Designing a minibinder against a Crepidotus variabilis lipocalin-like protein

The target is a lipocalin-like domain-containing protein from Crepidotus variabilis, or possibly one domain of it.

Target sequence: MPTSDGYIKTTSSGSKFMAVFTINDTNYTFSGPLGGSSQPWNCNNASVTYKSRQKDLTSSRTFEGHVGPRKVRFQLENDVTITGTLDMPIHPPNSVSGTGSWTSNFEIKNAYED

Starting binder, 90 residues: GLRRSKQAVKLKALDGTKIKIKDESIDDSDPDYIKITVTLSIDELEKILSSNSLTLDVLDIKYDKDAKPKATIVPGSDDEAVLIITLKKP

The two are predicted to dock like this:
């Protein structure tokens, strides 16, 4: 099972998250609303585990997860797992859930083409 | 010294929404690449990610428009992220 390194950040309210992993010089970002979260948290060190990046790290995926006291774990519906080490401990720990979306290889366009 | 400069980098999401840039820098010291570093709030970055597209306008900088730019996202402080865009020199 391949594993790739990255990070997870949340918005200042803790209501949204963004997880970013670099795989073969390509950013794979999983992001969306974060149900059940009540405070912001970050993981400067996180990992994603998958079988096939092109098949697994795509589309919208539901997830369930757990935050705290020192670690984060998201279990996606397609056997993808995202784990991380919290930069600061969280007390009390809590469960989270939601639907995130994968993006990769977003296009950069020259403004002259507008 | 005193300098008069406009914001050298402009970013738009696919729908034309202007992306607020908190800080920008351009490093052209590499003979082969131009590195553009911009600091965004996560909320602004999500506008880019939700459209899966970013329009880049860079004032007075020449780069190889036939080469695909690369973009890397790294953590910033608190609720900020840093977008690093690498352009190939002509």

Every structure and binding effect described here is a computational prediction, not a measurement.

Trial 1. The binder takes Pro75Ser in strand 5 and Glu80Leu in strand 6. The parent, meaning the best design so far, is the starting binder, which has no reliable pose and so no contacts to assign. True or false: this variant would outperform the parent? Result: False, it is predicted to bind worse. It also lacks a reliable pose, so contacts cannot explain the drop.

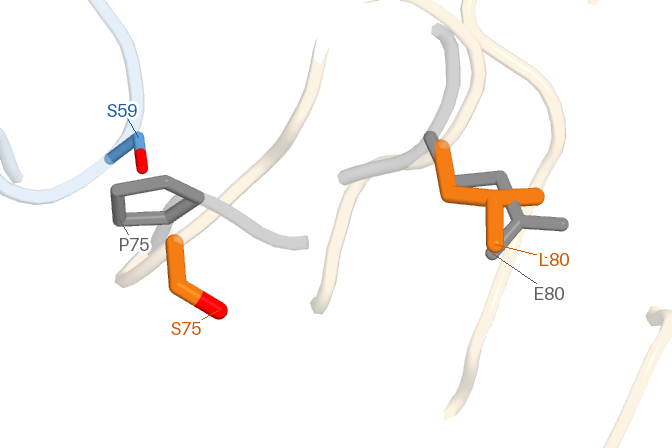
Pro75Ser and Glu80Leu with target Ser59, the parent laid onto the new pose; in close-ups, old side chains are gray, new ones orange and target residues blue. Only one of the repeated predictions is pictured each time, with dashes for its possible hydrogen bonds; the text counts only contacts that most of the models share.

Trial 2. Thr55Glu and Asp57Ser in strand 4 join Tyr63Leu in a loop and Glu80Leu. How does this variant stack up against the parent? Result: Roughly level in predicted binding. Moving the strand's negative charge and adding leucines leaves the binder's placement uncertain, and the parent stays.

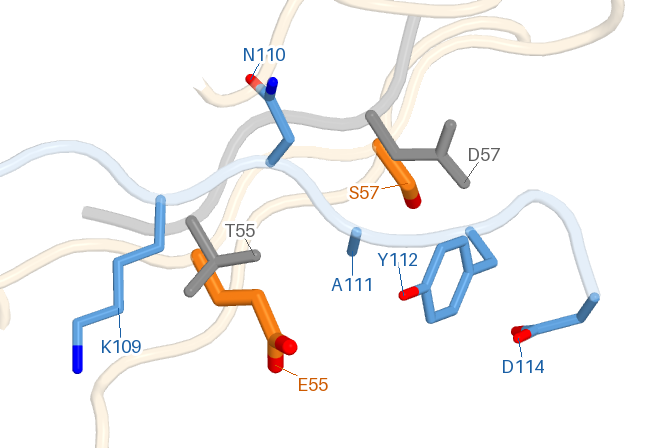
Thr55Glu and Asp57Ser with target Lys109, Asn110, Ala111 and Tyr112.

Trial 3. The mutations are Leu45Glu in helix 1, Ser53His and Leu56Ile in strand 4, and Ile73Glu in strand 5. How would you characterise their effect? Result: Unfavourable, as predicted binding suffers. Charging two hydrophobic positions may be costly, but there is no credible pose to check that against.

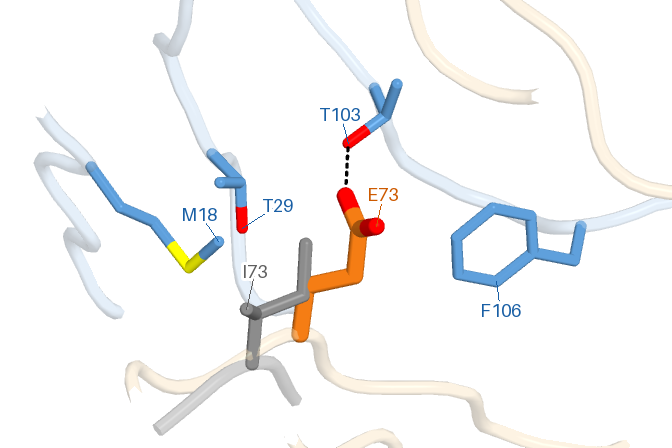
Ile73Glu with target Met18, Thr29, Thr103 and Phe106, the parent laid onto the new pose.

Trial 4. Leu54Ser and Thr55Lys alter strand 4, and Lys70Ile alters strand 5. What do they do to binding? Result: They are predicted to impair it. Serine gives up leucine's nonpolar bulk, though with the docking unresolved, the cause remains open.

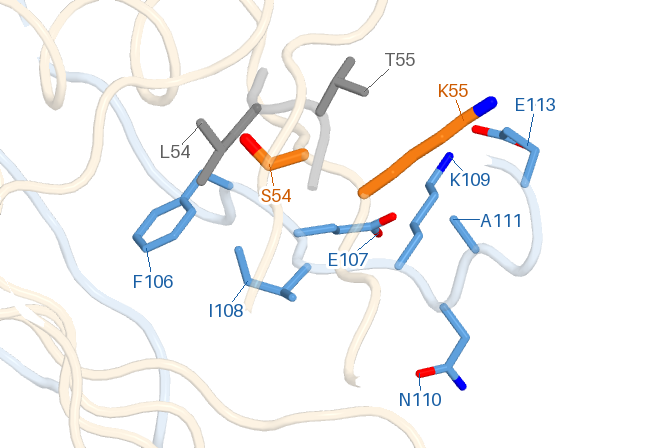
Leu54Ser and Thr55Lys with the target stretch from Phe106 to Ala111.

Trial 5. Val74Leu enlarges a strand 5 side chain, and Asp78Gly removes a charge from the following loop. True or false: this variant would beat the parent? Result: False, the two are predicted to tie. Neither settles convincingly on the target.

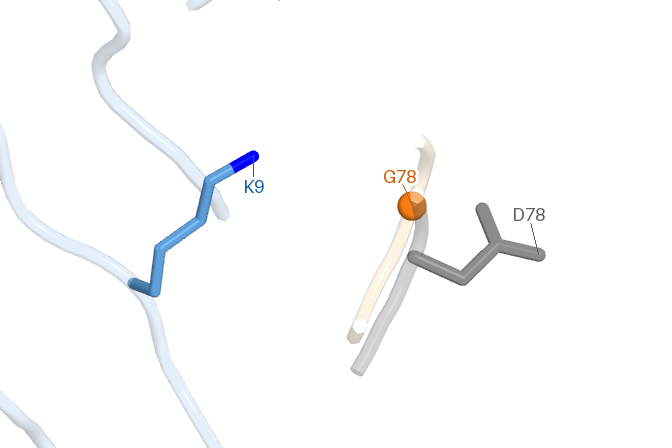
Asp78Gly with target Lys9.

Trial 6. Leu56Lys in strand 4 comes with Pro75Gly in strand 5 and Asp79Glu in a loop. How does the variant compare with the parent? Result: Behind it in predicted binding. Lysine replaces a hydrophobic group and glycine loosens the backbone, but no dependable pose shows whether either matters.

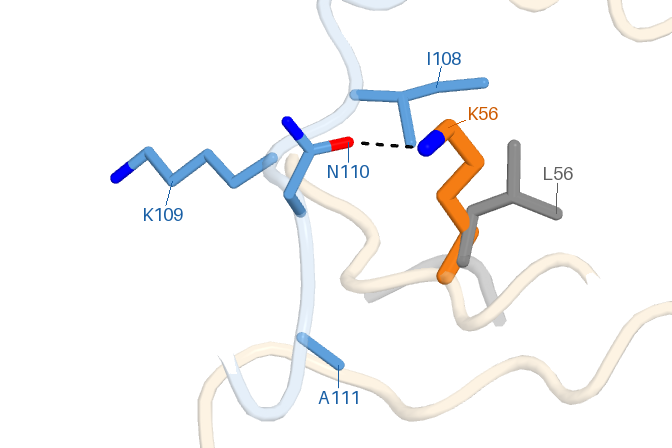
Leu56Lys with target Ile108, Lys109, Asn110 and Ala111, the parent laid onto the new pose.

Trial 7. Ile42Phe in helix 1 and Asp57Tyr in strand 4 add aromatic rings, while Lys65Arg and Asp79Glu preserve loop charges. How would you describe the effect? Result: Neutral, with predicted binding unaltered. The pose is still uncertain, and the starting binder remains the parent.

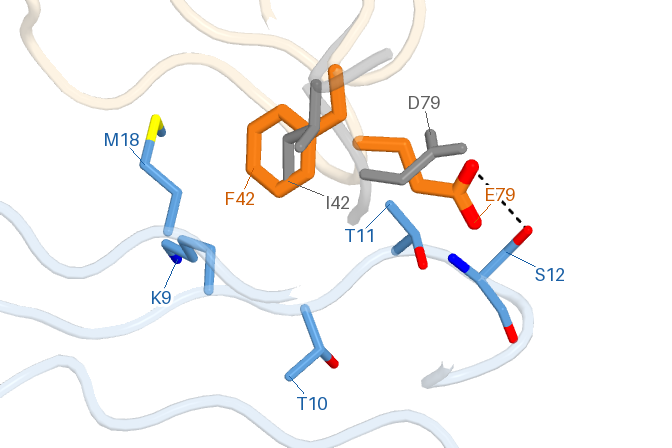
Ile42Phe and Asp79Glu with target Lys9, Thr10, Thr11, Ser12 and Met18.

Trial 8. Leu45Met in helix 1 is paired with Ala71Gln in strand 5; neither old residue has established contacts. What does the pair do to binding? Result: It greatly enhances predicted binding, and the variant becomes the parent. A well-defined pose appears, with Met45 against target Met18 and Phe106. Gln71 lies against target Asn105, Phe106 and Ile108 and hydrogen-bonds to the Phe106 backbone. Flexible methionine plausibly moulds to the hydrophobic patch while glutamine reaches a backbone partner that alanine cannot, though their contributions cannot be separated.

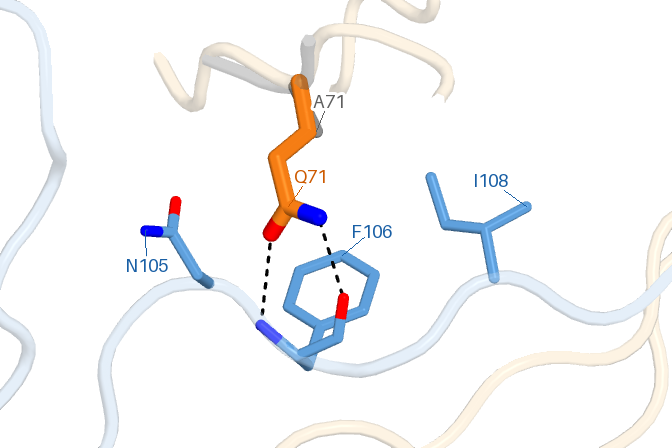
Ala71Gln with target Asn105, Phe106 and Ile108.

Trial 9. The mutations are Met45Ile, Asp57Ile, Ile73Thr and Pro75Ile. In the parent, Met45 touches target Met18 and Phe106, Asp57 touches target Ala111, and Pro75 rests on target Tyr7. Ile73 meets target Val20 and makes backbone hydrogen bonds to target Tyr7 and Asn27. True or false: this variant would outperform the parent? Result: False, it is predicted to bind far worse. The defined pose is lost. Branched isoleucine may not fit where methionine does, and threonine makes a hydrophobic contact more polar, but any of these mutations could be responsible.

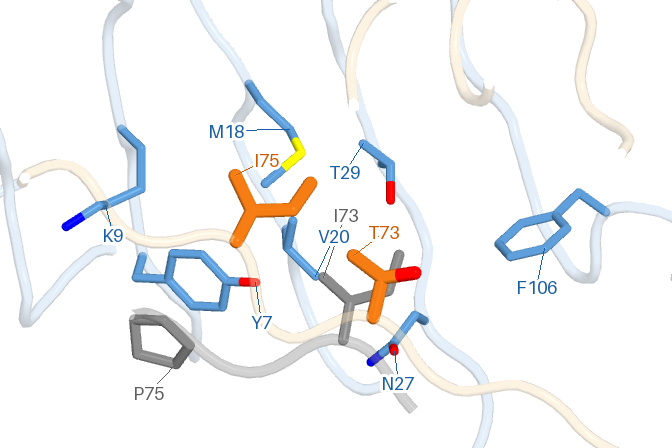
Ile73Thr and Pro75Ile with target Tyr7, Val20 and Asn27, the variant laid onto the parent's pose.

Trial 10. Leu54Val comes with Tyr63Trp and Thr72Gln. Leu54 contacts target Phe106 and pairs its backbone with target Glu107 and Lys109, while Tyr63 and Thr72 only graze target Asn110 and Asn27, respectively. How does the variant stack up against the parent? Result: Far ahead in predicted binding, so all three mutations carry forward. Val54 keeps the old contacts and adds target Ile108. Trp63 lies against target Asn110 and Tyr112, with a backbone hydrogen bond to the latter, while Gln72 stays marginal. Valine's preference for strands and tryptophan's broad ring may both help.

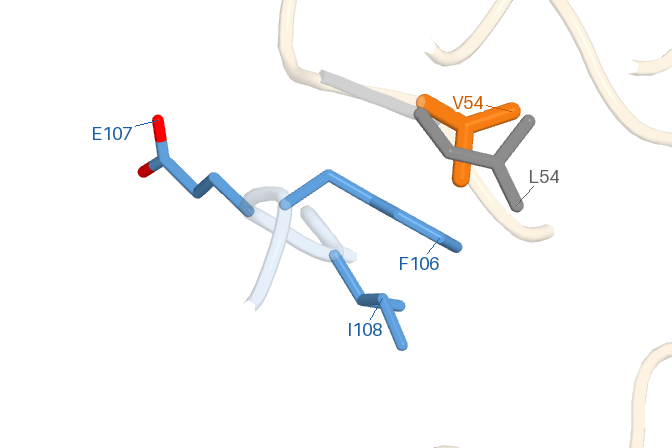
Leu54Val with target Phe106, Glu107 and Ile108.

Trial 11. Asp43Glu, Lys65Arg and Val74Arg come together. Asp43 touches target Thr11 and forms a salt bridge with target Lys16, Lys65 contacts target Glu113, and Val74 brushes target Tyr7. How would you characterise the effect? Result: Neutral for predicted binding, so the parent stays. Glu43 keeps the salt bridge and Arg74 remains peripheral. Arg65 adds target Asn110, while the binder's Gln71 loses target Ile108. Preserving the charges at 43 and 65 seems to preserve their roles here.

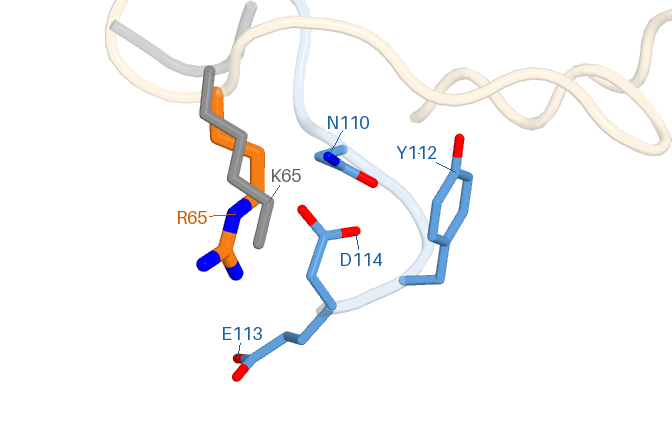
Lys65Arg with target Asn110, Tyr112, Glu113 and Asp114.

Trial 12. Asp43Glu returns with Val54Ile, Gln72Val and Leu83Tyr. Asp43 bridges to target Lys16, Val54 sits on target Phe106 and Ile108, Gln72 grazes target Asn27, and Leu83, in strand 6, touches target Phe106. What happens to binding? Result: It is predicted to be severely impaired. Ile54, Val72 and Tyr83 keep their predecessors' partners, but the salt bridge shifts from binder position 43 to Glu46, and Met45 loses target Phe106. Since Glu43 was tolerated in trial 11, crowding of that ring by the larger Ile54 and Tyr83 is a plausible explanation.

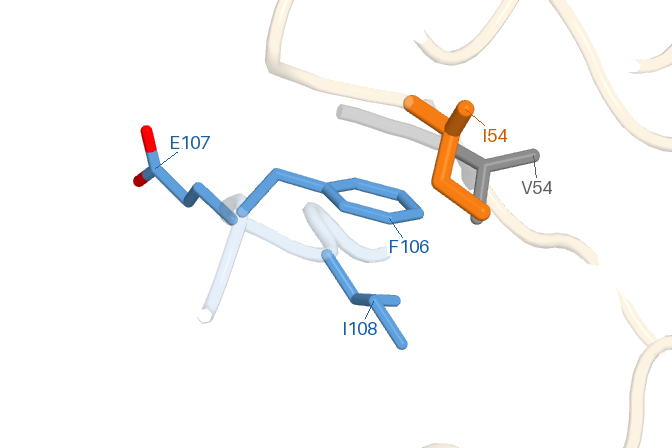
Val54Ile with target Phe106, Glu107 and Ile108.

Trial 13. Ile42Leu changes a helix residue lying on target Lys9, Thr11 and Met18, and Lys62Arg changes a loop residue touching target Tyr112. True or false: this variant would beat the parent? Result: False, the prediction is a tie, and neither mutation is kept. Leu42 adds target Thr10, and Arg62 keeps its partner. The binder's Glu46 trades a hydrogen bond to target Ser31 for a salt bridge with target Lys16, while its Lys65 and Asp78 lose contacts, so gains and losses may cancel.

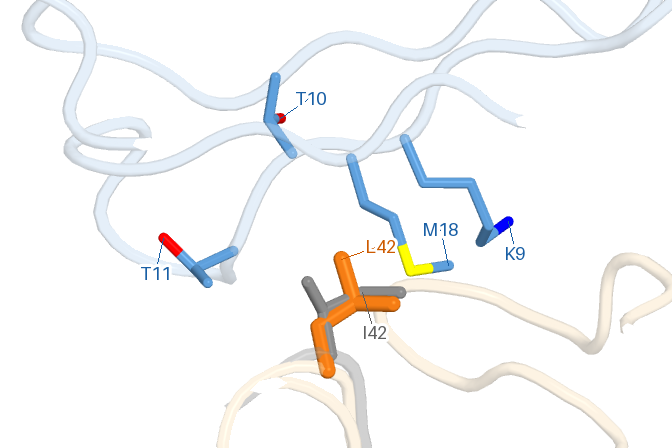
Ile42Leu with target Lys9, Thr10, Thr11 and Met18.

Trial 14. Ile42Leu is now joined by Asn52Gly, Asp78Gly and Ala81His. Besides Ile42's contacts, the parent has Asn52 touching target Phe106 and pairing with the target's Glu107 backbone. Asp78 makes backbone hydrogen bonds to target Lys9 and Asn42, and Ala81, in strand 6, just reaches target Met18. How does the variant compare? Result: Ahead in predicted binding, making it the new parent. His81 contacts target Tyr7, Lys9 and Met18 and hydrogen-bonds to Tyr7. Leu42 adds target Thr10 and Phe17, and both glycines retain the backbone bonds. Histidine may fill space that alanine leaves empty, although no trial isolates it.

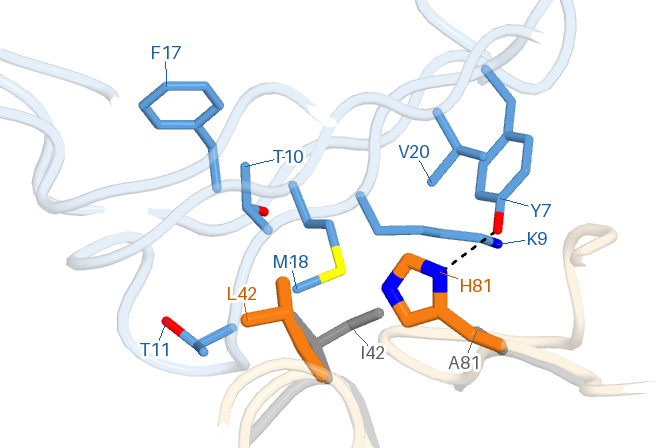
Ile42Leu and Ala81His with target Tyr7, Lys9, Thr10, Thr11, Phe17 and Met18.

Trial 15. Leu49Asn replaces a helix residue touching target Met18, Thr29 and Phe106, and Val58Ile changes a strand 4 residue with no lasting target contact. How would you describe the effect? Result: Neutral, with no real change in predicted binding and no change of parent. Asn49 contacts target Thr103 instead, Ile58 stays out of the interface, and the binder's Glu46 picks up target Met18. Position 49 apparently tolerates a polar side chain.

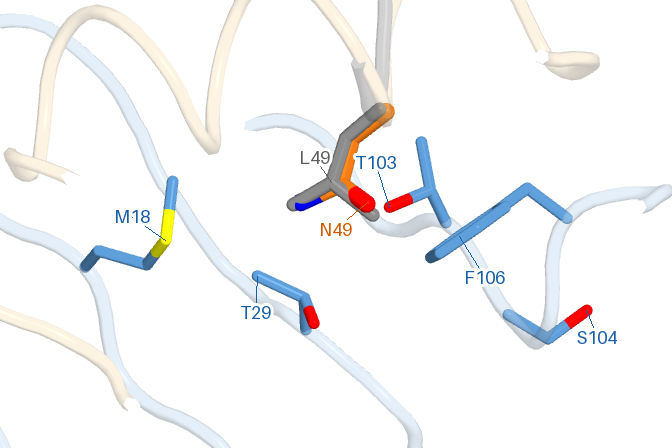
Leu49Asn with target Met18, Thr29, Thr103 and Phe106.

Trial 16. The mutations are Ile73Val, Glu80Leu and Leu83Ile. Ile73 rests on target Val20 and Asn27, Glu80 skims target Lys9, and Leu83 meets target Phe106. What do they do to binding? Result: They leave predicted binding about unchanged, so the parent stays. All keep their partners, and Val73 adds a backbone hydrogen bond to target Asn27, although the binder's Met45 and Leu49 lose target Phe106. Similar aliphatic side chains seem acceptable at 73 and 83.

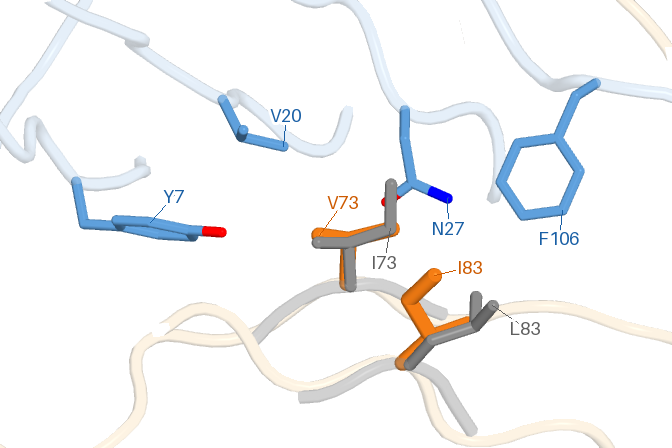
Ile73Val and Leu83Ile with target Tyr7, Val20, Asn27 and Phe106.

Trial 17. Ile48Pro in helix 1 accompanies Gln71Asn and Ile73Leu. Ile48 touches target Phe106, and Ile73 touches target Val20 and Asn27. Gln71 lies along target Asn105, Phe106 and Ile108, hydrogen-bonding to the Phe106 backbone and, through its own backbone, to target Asn27. True or false: this variant would outperform the parent? Result: False, it is predicted to bind far worse. Pro48 makes no stable contact, and Asn71 bonds only to target Asn27. Leu73 gains target Phe106, but the binder's Met45 loses it and Asp43 loses its salt bridge. Proline probably distorts the helix, and asparagine may be too short to replace glutamine.

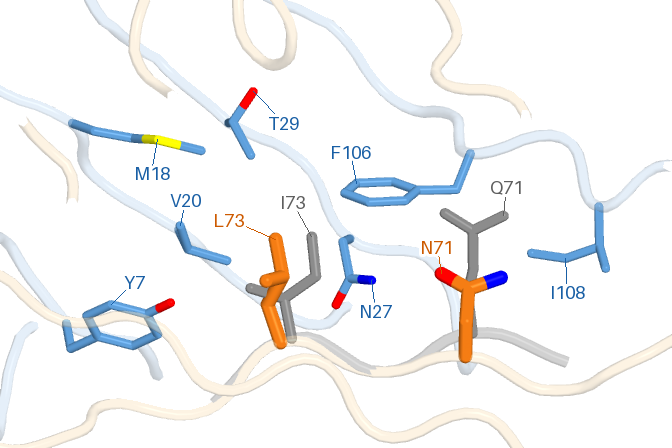
Ile73Leu and Gln71Asn with target Val20, Asn27, Phe106 and Ile108.

The best design is the trial 14 variant, predicted to bind far better than the start, with a confidently modelled interface. It carries Ile42Leu, Leu45Met, Asn52Gly, Leu54Val, Tyr63Trp, Ala71Gln, Thr72Gln, Asp78Gly and Ala81His.

Final sequence: GLRRSKQAVKLKALDGTKIKIKDESIDDSDPDYIKITVTLSLDEMEKILSSGSVTLDVLDIKWDKDAKPKQQIVPGSGDEHVLIITLKKP

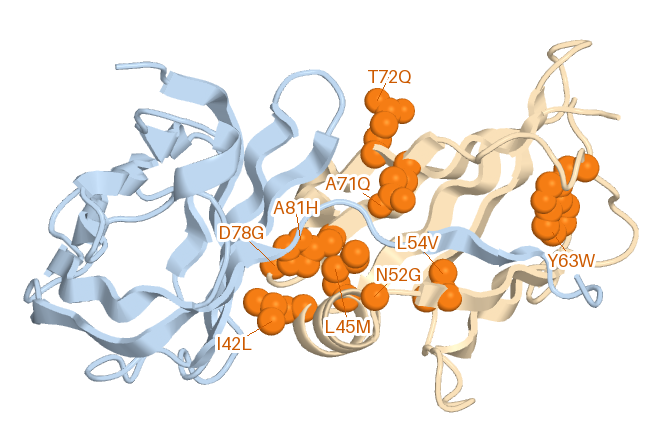
The final complex, with the target pale blue, the binder pale orange and side chains that differ from the start as orange spheres.

So what does this target want? The predictions favor covering its Phe106, Ile108 and Met18 with hydrophobic side chains of modest size: Leu42, Met45, Ile48, Val54 and leucine or isoleucine at 83. Gln71 adds the reach to hydrogen-bond to the target's Phe106 backbone, and isoleucine or valine at 73 covers target Val20.

Backbone hydrogen bonds hold both flanks. Binder residues 52, 54 and 56 pair with target Glu107, Lys109 and Ala111, while 74, 76 and 78 bond to target Tyr7, Lys9 and Asn42. Around these, the models favor a polar ring at 81 beside target Tyr7, tryptophan at 63 against target Asn110, and acidic residues at 43 and 46 facing target Lys16.

The predictions argue against proline in helix 1, a shorter side chain at 71, isoleucine at 45, polar replacements at 73, and extra bulk at 54 and 83 together. Each warning comes from mutations made in combination, so it is a lead to test rather than a rule.